User: I want to learn how an antibody Fv can improve against a fimbrial protein from Enterobacterales. Which surface does it cover? Here are the sequences.
Target: MWKRGSRSTEGQIVKLGQVRTAKLAKAGDFSENTNFTIQLNDCDSKVASTAKVAFTGVSAAGQDDVLAVSSSSAGGAKNVGIQILDSKSAPMSFDGAGFGNATKLHDGKNIIPFQARYYALGATEPGIANANATFAVQYE
Starting heavy and light variable domains: VH: DVQLQESGPSLVKPSQTLSLTCSVTGDSISNGELSWIRKFPGNRLEYMGFVNAKGETGYNPSLKSRISITRDTSKNQYYLDLNSVTTEDTATYYCANLQLDYWGQGTLVTVSA VL: DIVLTQSPATLSVTPGNSVSLSCRASQSVDIFLHWYQQKSHESPRLLIKYADMRLSGIPSRFSGSGSGTDFTLSINSVETEDFGMYFCQQSKDYLYTFGGGTKLEIK

Modelled complex:
């Protein structure tokens, strides 16, 4: 569960911090990136040589690559969502089928880097911008 | 094998624009990304900024509007422009990928009258 | 800006001995701390990512540890090719910053 743009089947929280609505004034504006990782433990490269990650979450309407913020509570931010970017800064979809770039696996611990940012869907209104996503790993 | 190579003038006069090229071999930059880093005399490293695969940029605030990082995918090159240079911009300039796990060899630029 | 402070500035060592290099961050960078080696007239070479993850091709005598604000690069049984500059770098946010470096030199 993400607080301020979180994800994880393991309950990892990614904190994006605060951003002024002036930075997110129109659709397509975005905040500065925040790095996070998915750690794969106990990998055996003889069993699988690569891994891909896909995220699942509730998309903003009409925007498969923007995660909807939880707006059911009073004080939710408006016209803002969250993007997750892969290691090449490419936005990922939240349909559970958009497996980004493959990562070559080494024996033992592997780190897959991602970035998160706020993304404006229009003129934003201030408030809480939390979201949830889960991920799946496909080994090959 | 992806390789990065910096090129450009070794001497630039104050108030001019420093223009450098990072040439990429071994892969297309259409889906790539790049950073510029400089090392001052005295071994201080400064991250200058990046351009990502979508052409979005992020710049060090200390360089404000003096910096521009661009690319030309048809030439497989990235560019650094730094306007209004002073002698304090004398440094070795490196290009590297966004993750900083591979670097060009660097090019020394001296800013002197 | 996140300031990284490396100590000591210079570390003299006889080959075969082990050393530890320190990097302290002005605020937490979680695990987003990386270590580089730079020899004279060479580009920086990434040794350790994410505090403790040694890159392929880096000798096992190099190791990293720490999280948050305090990080250590250890070199077990220093070899003559290890002399040079060592930098830490944080990638917690987009404005990457580097430490001032530790010079590892022969005693």
């Amino acid at each position: 569960m993400w607080k301020r743009g979180s994800r994880s089947t393991e309950g990892q929280i990614v904190k994006l911090g605060q951003v002024r609505t002036a930075k997110l004034a129109k659709a397509g504006d975005f905040s500065e990136n925040t790095n996070f990782t998915i750690q794969l433990n106990d990998c055996d490269s003889k069993v699988a040589s690569t891994a891909k990650v896909a995220f699942t979450g509730v998309s903003a309407a009409g925007q498969d690559d923007v995660l909807a913020v939880s707006s059911s509570s009073a004080g939710g931010a408006k016209n803002v969502g969250i993007q997750i970017l892969d290691s090449k800064s490419a936005p990922m979809s939240f349909d559970g089928a958009g497996f980004g770039n493959a990562t070559k696996l080494h024996d033992g611990k592997n780190i897959i880097p991602f970035q998160a940012r706020y993304y404006a869907l229009g003129a934003t209104e201030p408030g809480i911008a939390n979201a949830n996503a889960t991920f799946a790993v496909q080994y090959e | 094998d992806v390789q990065l190579q910096e090129s450009g003038p070794s001497l630039v006069k104050p108030s001019q624009t420093l223009s450098l090229t990072c040439s990429v071999t071994g892969d297309s930059i259409s889906n790539g990304e790049l950073s510029w880093i400089r090392k001052f005399p005295g071994n201080r490293l400064e991250y200058m900024g990046f351009v990502n695969a979508k052409g979005e940029t992020g710049y060090n605030p200390s360089l404000k509007s003096r910096i521009s990082i661009t690319r030309d995918t048809s030439k497989n090159q990235y560019y650094l422009d730094l306007n209004s240079v002073t002698t304090e911009d004398t440094a070795t300039y490196y290009c590297a990928n966004l993750q900083l796990d591979y670097w060009g060899q660097g090019t020394l630029v001296t800013v002197s009258a | 800006d996140i300031v990284l402070t490396q100590s000591p500035a210079t570390l003299s060592v006889t080959p075969g001995n082990s050393v530890s290099l320190s990097c302290r961050a002005s605020q937490s960078v979680d695990i987003f701390l990386h270590w580089y080696q730079q020899k004279s007239h060479e580009s920086p070479r990434l040794l350790i990512k994410y505090a403790d993850m040694r890159l392929s091709g880096i000798p096992s005598r190099f190791s990293g540890s720490g999280s948050g604000t305090d990080f250590t690069l250890s070199i077990n049984s220093v070899e003559t090719e290890d002399f040079g500059m060592y930098f830490c770098q944080q990638s917690k946010d987009y404005l990457y910053t580097f430490g001032g470096g530790t010079k590892l030199e022969i005693k």

Reply: The modelled site combines strands and loops on the target. The strands offer Leu16, Gly17, Thr34 to Thr37, Ile111, Pro113, Gln115 and Arg117. The loops add Phe30, Glu32, Asn33, Ser87 to Pro91 and Lys109. It is a mixed surface: greasy patches, polar strand edges, basic Lys88, Lys109 and Arg117, and one acid, Glu32. Binder residues are numbered sequentially along each chain. Nothing here was measured: structures and effects on binding are all computed.

User: Start with light aspartate 93 to arginine, in CDR-L3. Does this mutation reduce the binder's affinity for the target?

Reply: The starting complex is not modelled confidently, so what Asp93 touches can't be read. No, the mutation is predicted to raise affinity. Light Arg93 now makes a side-chain hydrogen bond to the backbone of the target's Leu16. A likely reason is that a long, positively charged side chain reaches a partner that a short acid can't. Arg93 is carried forward in the new parent.

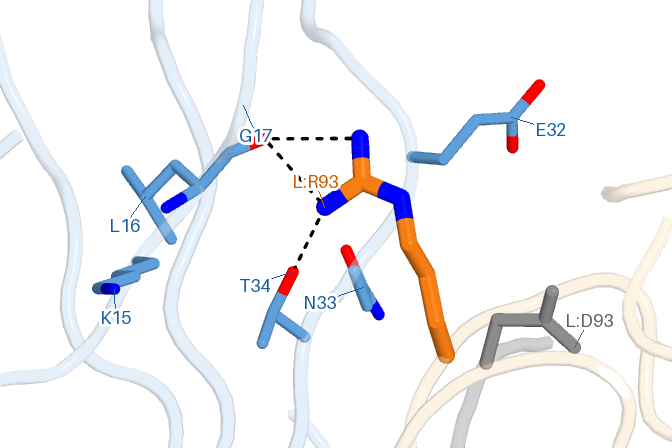
Light aspartate 93 to arginine, with the old side chain in gray, the new one in orange and target residues including Leu16, Glu32 and Thr34 in blue. Each close-up shows one of several predicted models, with close polar atoms joined by dashes; only those that persist from model to model count as bonds in the text.

User: Next, heavy lysine 54 to aspartate, in CDR-H2. Is binding to the target preserved in this variant?

Reply: In the parent, heavy Lys54 makes only slight contact with the target's Pro91. No, predicted binding is reduced. The variant's pose is too uncertain to show what Asp54 touches. The shorter side chain may lose what reach lysine had, but that is a guess. The parent keeps Lys54.

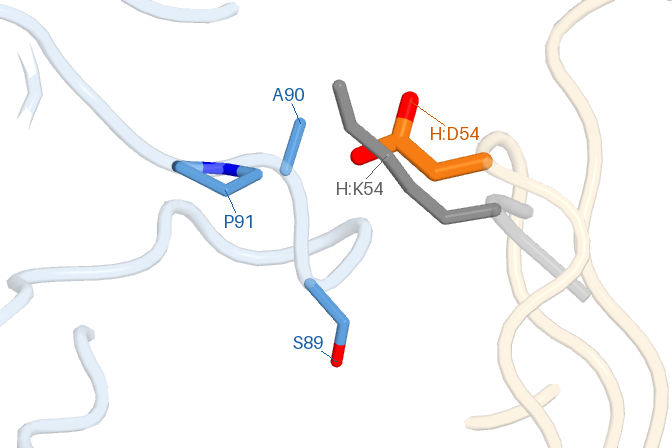
Heavy lysine 54 to aspartate, near target residues Ser89, Ala90 and Pro91.

User: What consequence does pairing heavy lysine 54 to arginine with light tyrosine 94 to aspartate have for the binding of the binder to the target?

Reply: Heavy Lys54 still only grazes Pro91. Light Tyr94, in CDR-L3, lies against the target's Glu32 and shares a backbone-to-backbone hydrogen bond with Asn33. Binding is predicted to become stronger. Heavy Arg54 now rests against Pro91, though close to the like-charged Arg117. Light Asp94 keeps the backbone bond and adds side-chain hydrogen bonds to Asn33 and Gln115. The backbones of light Asp94 and Leu95 both bond to Glu32, while light Tyr96 loses a hydrogen bond to Asn35. The small acid probably suits the polar Asn33 and Gln115, but the two mutations came together, so neither can claim the gain. Both enter the new parent.

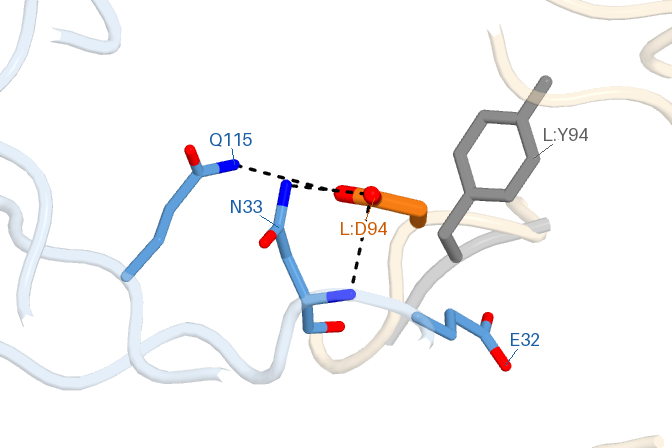
Light tyrosine 94 to aspartate, beside target residues Glu32, Asn33 and Gln115.

User: Now heavy glutamate 56 to valine, also in CDR-H2. Is this mutation expected to increase the affinity of the binder for the target?

Reply: Heavy Glu56 sits against the target's Phe30 and forms a salt bridge with Arg117. No; a decrease is expected. Val56 has no lasting contact with the target, heavy Arg54 loses its place against Pro91, and light Leu95 loses its backbone bond to Glu32. The likely reason is charge: valine can't pair with Arg117. Glu56 stays in the parent.

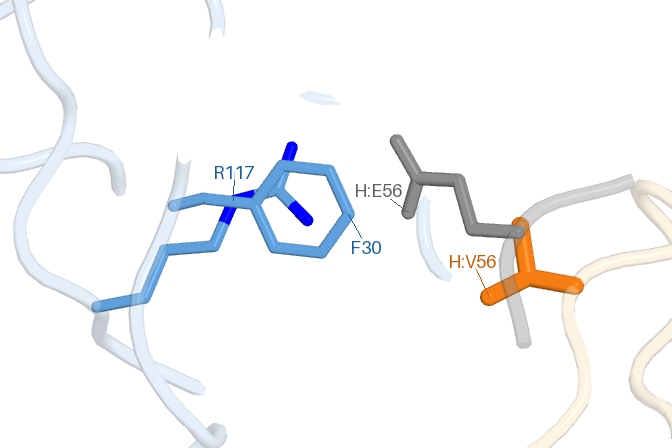
Heavy glutamate 56 to valine, with target residues Phe30 and Arg117.

User: Can I order light aspartate 94 to threonine without worrying about losing binding?

Reply: Light Asp94 has backbone hydrogen bonds to the target's Glu32 and Asn33, plus side-chain bonds to Asn33 and Gln115. Yes, binding is predicted to hold about steady. Thr94 keeps both backbone bonds and leans on Asn33, but the side-chain bonds go. Light Leu95 now rests against Glu32. It seems those side-chain bonds add little overall. With no clear gain, the parent keeps Asp94.

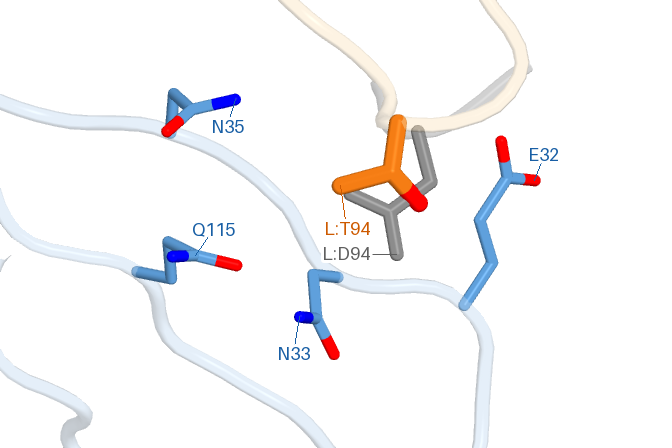
Light aspartate 94 to threonine, near target residues Glu32, Asn33, Asn35 and Gln115.

User: Real talk, is light arginine 93 to alanine bad news for binding?

Reply: In the parent, light Arg93 hydrogen-bonds through its side chain to the backbone of Leu16 and to Thr34, and lies along Leu16 and Glu32. Yes, predicted binding suffers, and by a wide margin. The variant has no pose reliable enough to read new contacts from. Alanine has neither the length nor the charge to replace arginine, which probably explains the drop. The parent keeps Arg93.

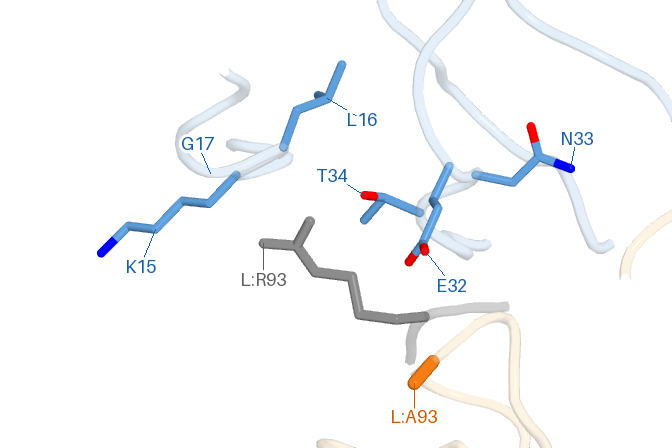
Light arginine 93 to alanine, with target residues including Leu16, Glu32 and Thr34.

User: Does heavy glutamate 56 to aspartate reduce the binder's affinity for the target?

Reply: Heavy Glu56 still touches Phe30 and pairs with the target's Arg117. Yes, the mutation is predicted to reduce affinity. Asp56 keeps the negative charge yet holds no lasting contact. Since aspartate is shorter, the acid is probably too far from Arg117. Glu56 remains in the parent.

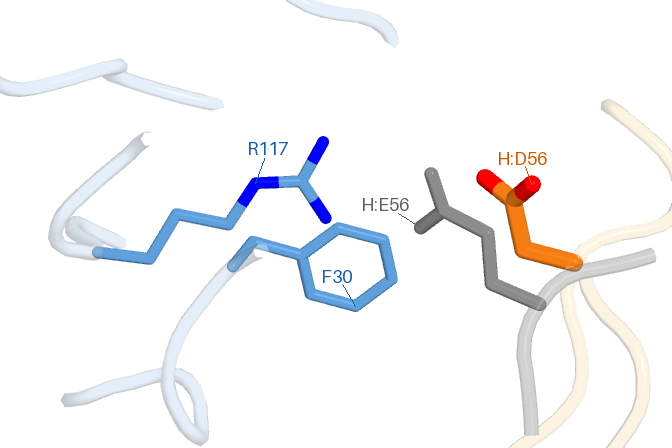
Heavy glutamate 56 to aspartate, with target residues Phe30 and Arg117.

User: What about heavy glutamate 33 to serine, in CDR-H1? Is binding to the target preserved in the variant?

Reply: Heavy Glu33 forms a hydrogen bond with the target's Ser89. Yes, binding is predicted to be essentially preserved. Ser33 only brushes Ser89, so the lost hydrogen bond seems to matter little. The parent is unchanged and keeps Glu33.

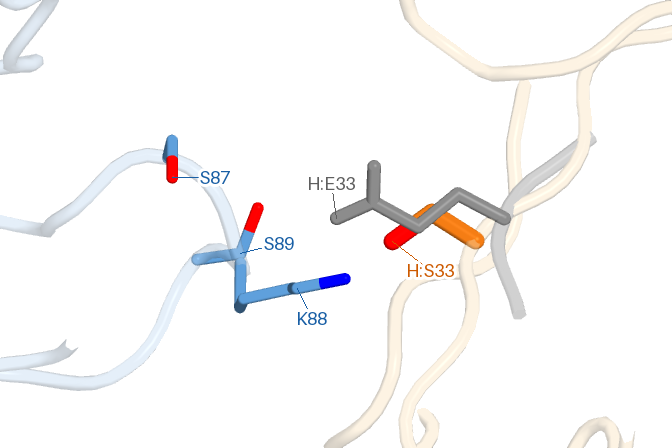
Heavy glutamate 33 to serine, near target residues Ser87, Lys88 and Ser89.

User: What consequence does combining heavy alanine 53 to glutamate with light tyrosine 50 to alanine have for binding?

Reply: Heavy Ala53, in CDR-H2, is at the fringe of the target's Lys88. Light Tyr50, in CDR-L2, rests against Ile111. Binding is predicted to become much weaker. The variant isn't placed confidently, so its contacts are unknown. Losing tyrosine's broad surface beside Ile111 may contribute, but the pair can't be separated. Neither mutation enters the parent.

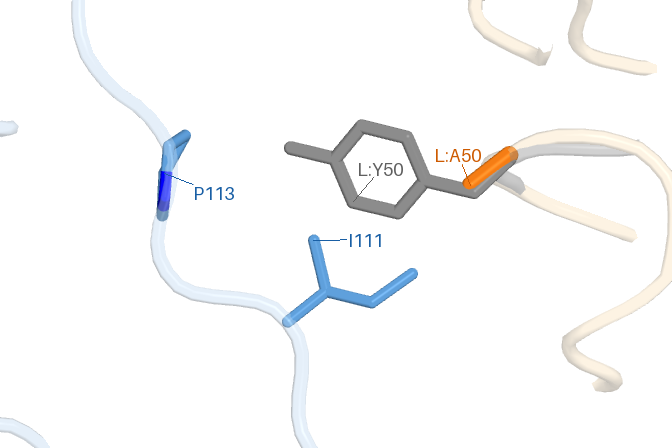
Light tyrosine 50 to alanine, with the variant laid onto the earlier design's pose near target residues Ile111 and Pro113.

User: Take light serine 91 to histidine together with light lysine 92 to asparagine, both in CDR-L3. Is this variant expected to increase affinity for the target?

Reply: Light Ser91 bonds through its backbone to the target's Asn35. Light Lys92 lies against Thr34 and bonds to the backbone of Asn35 through both its own backbone and its side chain. No; a decrease is expected. His91 keeps its backbone bond, but Asn92 only skims Asn33 and Asn35. Nearby, light Arg93 loses its hydrogen bond to Thr34, and Asp94 loses its bonds to Glu32 and Gln115. Asparagine is shorter than lysine, which may explain the weaker grip, though the mutations weren't tried apart. The parent keeps Ser91 and Lys92.

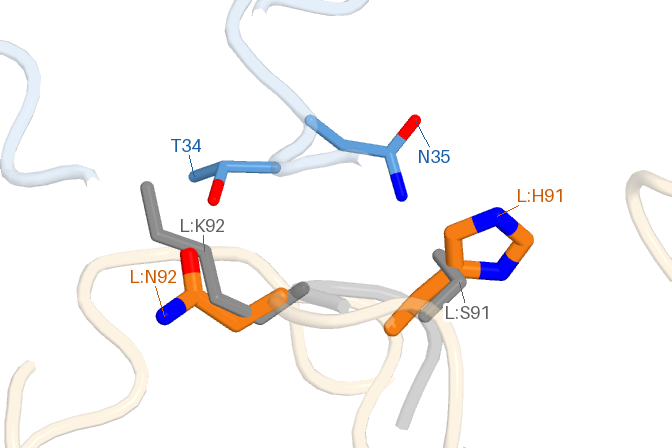
Light serine 91 to histidine and lysine 92 to asparagine, with target residues Thr34 and Asn35.

User: Can I order heavy arginine 54 to valine plus light phenylalanine 32 to tryptophan without worrying about losing binding?

Reply: Heavy Arg54 touches Pro91 and sits near the like-charged Arg117. Light Phe32, in CDR-L1, covers the target's Asn35, Phe36 and Thr37. No, binding is predicted to drop sharply. The model gives no trustworthy placement to read contacts from. Tryptophan may be too bulky for this spot, but the valine could equally be at fault. The parent keeps Arg54 and Phe32.

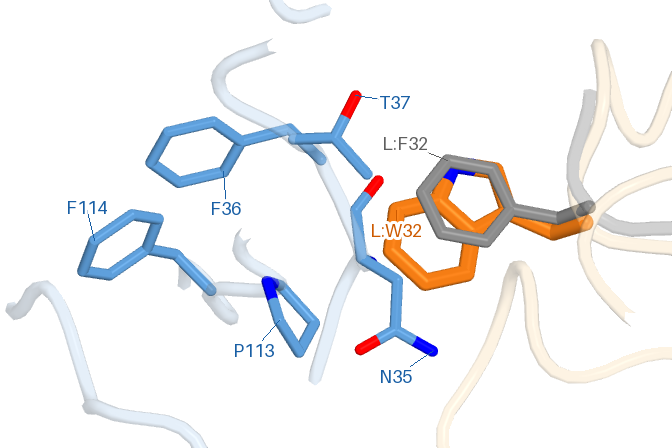
Light phenylalanine 32 to tryptophan, near target residues including Asn35, Phe36 and Thr37.

User: Real talk, is light isoleucine 31 to asparagine, in CDR-L1, bad news for binding?

Reply: Light Ile31 makes light contact with the target's Thr37 and Ile111. Yes, predicted binding suffers. Asn31 touches the same two residues just as lightly, so the contacts don't explain the loss. Putting a polar side chain near greasy Ile111 is one possible cause. Ile31 stays in the parent.

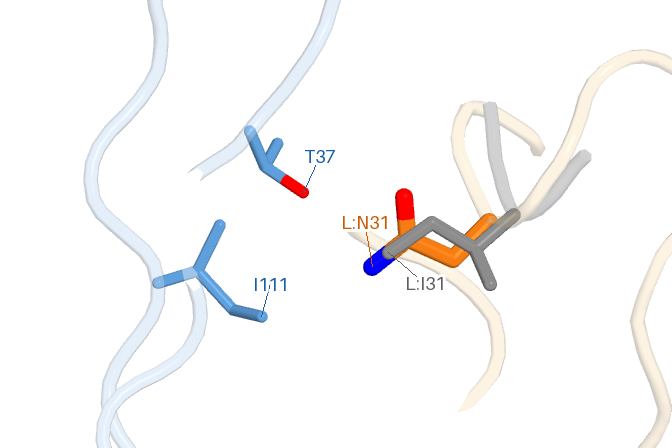
Light isoleucine 31 to asparagine, with target residues Thr37 and Ile111.

User: Does light leucine 95 to isoleucine, in CDR-L3, reduce the binder's affinity for the target?

Reply: Light Leu95 reaches the target's Glu32 through a backbone hydrogen bond. No, affinity is predicted to stay about as it is. Ile95 keeps that bond, and heavy Arg54 gains contact with Ser89. The two side chains are alike in size and greasiness, which probably makes the swap easy. The parent retains Leu95.

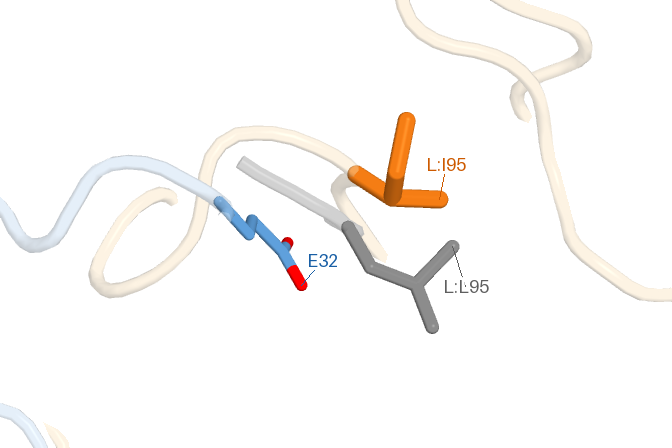
Light leucine 95 to isoleucine, beside target residue Glu32.

User: Is binding to the target preserved with light aspartate 52 to isoleucine, in CDR-L2?

Reply: Light Asp52 forms a salt bridge with the target's Lys109. No, predicted binding is reduced. Ile52 just skims Lys109, and neighboring light Met53 loses its contact there too. An uncharged side chain can't replace the salt bridge, the likeliest reason for the loss. Asp52 stays in the parent.

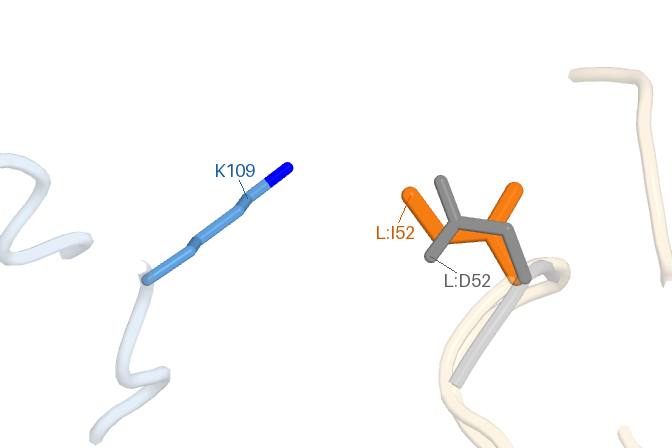
Light aspartate 52 to isoleucine, near target residue Lys109.

User: What consequence does light arginine 93 to lysine have for the binding of the binder to the target?

Reply: Light Arg93 bonds to Thr34 and the backbone of Leu16, and also touches Glu32. Almost none; binding is predicted to be about unchanged. Lys93 keeps both hydrogen bonds and the contact with Glu32. Light Leu95 gains contact with Glu32, while light Asp94 loses its backbone bond there. Lysine is also long and positively charged, which probably explains the match. The parent keeps Arg93.

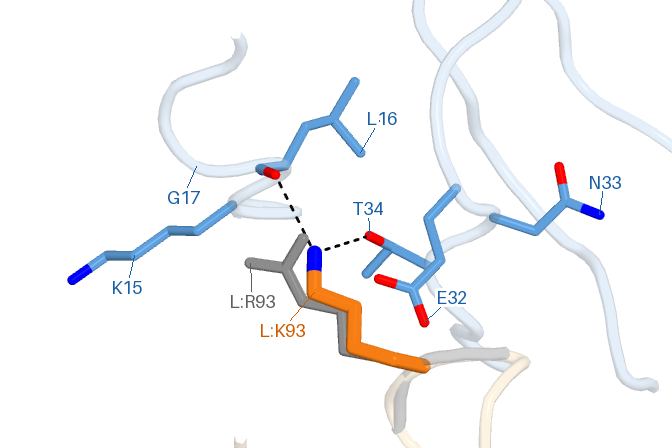
Light arginine 93 to lysine, with target residues including Leu16, Glu32 and Thr34.

User: Is light phenylalanine 32 to leucine expected to increase the affinity of the binder for the target?

Reply: Light Phe32 spans the target's Asn35, Phe36 and Thr37. Yes, a large increase is expected. Yet Leu32 touches only Asn35, and the one gain elsewhere is heavy Arg54 against Ser89. The contacts therefore don't explain the size of the improvement. A smaller, non-aromatic side chain may simply fit better here. Leu32 joins the new parent.

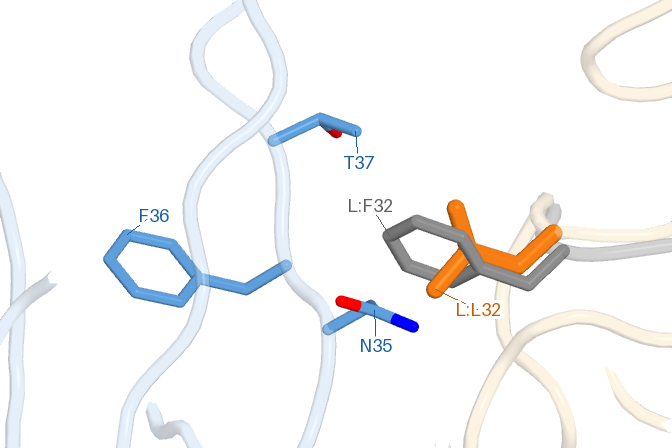
Light phenylalanine 32 to leucine, with target residues Asn35, Phe36 and Thr37.

User: Can I order heavy alanine 53 to glycine with light methionine 53 to isoleucine without worrying about losing binding?

Reply: Heavy Ala53 barely meets the target's Lys88, while light Met53, in CDR-L2, rests against Lys109 and Ile111. Yes, binding is predicted to hold about steady. Heavy Gly53 has no lasting contact, but light Ile53 still covers Lys109 and Ile111. Isoleucine is greasy like methionine, which may be why the pair is tolerated. The parent keeps Ala53 and Met53.

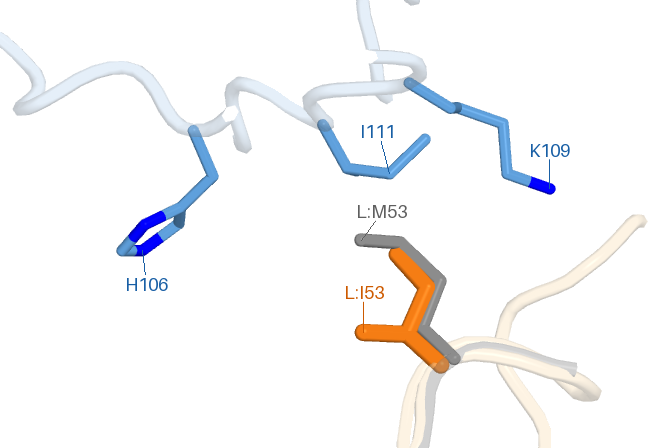
Light methionine 53 to isoleucine, near target residues His106, Lys109 and Ile111.

User: Which design is the overall best?

Reply: It is the parent carrying heavy Arg54 and light Leu32, Arg93 and Asp94. It is predicted to bind far better than the start, and its modelled interface is confident.
Best design, heavy and light: VH: DVQLQESGPSLVKPSQTLSLTCSVTGDSISNGELSWIRKFPGNRLEYMGFVNARGETGYNPSLKSRISITRDTSKNQYYLDLNSVTTEDTATYYCANLQLDYWGQGTLVTVSA VL: DIVLTQSPATLSVTPGNSVSLSCRASQSVDILLHWYQQKSHESPRLLIKYADMRLSGIPSRFSGSGSGTDFTLSINSVETEDFGMYFCQQSKRDLYTFGGGTKLEIK

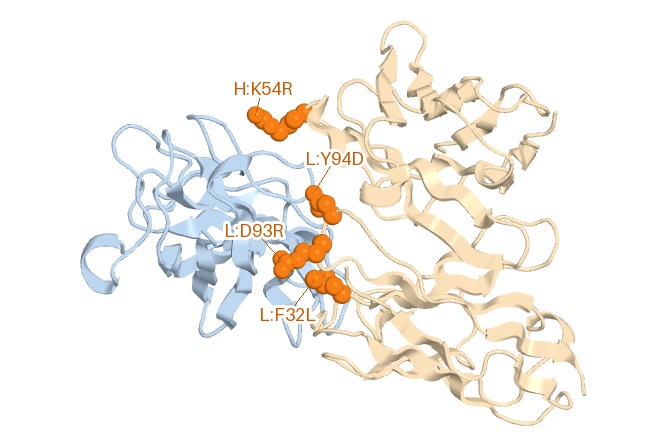
The whole final complex, with the target in pale blue, the binder in pale orange and the side chains that differ from the start as orange spheres.

User: So what does this target want from a binder?

Reply: The predictions favor a long, positive side chain at light 93: arginine and lysine do about equally well, while aspartate and alanine do worse. In the final model, Arg93 meets Glu32 and Thr34.

They favor acids opposite the target's basic residues, at the right length. Heavy 56 wants glutamate for Arg117, since both aspartate and valine cost binding. Light 52 wants aspartate for Lys109 rather than isoleucine.

At light 32, leucine is strongly favored over phenylalanine. Tryptophan looks risky, though it was tried only alongside another mutation. Light 31 favors greasy isoleucine over polar asparagine.

Light 91 to 95 line the target's strand edge, largely through backbone hydrogen bonds. Aspartate or threonine serves at 94, and leucine or isoleucine at 95. Keeping Ser91 and Lys92 is the safer choice, although their replacements were tried only together.

Heavy 54 disfavors aspartate. Arginine came with a gain and valine with a large loss, but each had a partner mutation. Light Tyr50 beside Ile111 is also best kept, with the same doubt. Heavy 33 looks forgiving, as serine does about as well as glutamate.

Above all, avoid cutting short or neutralizing the charged side chains at light 93, heavy 56 and light 52.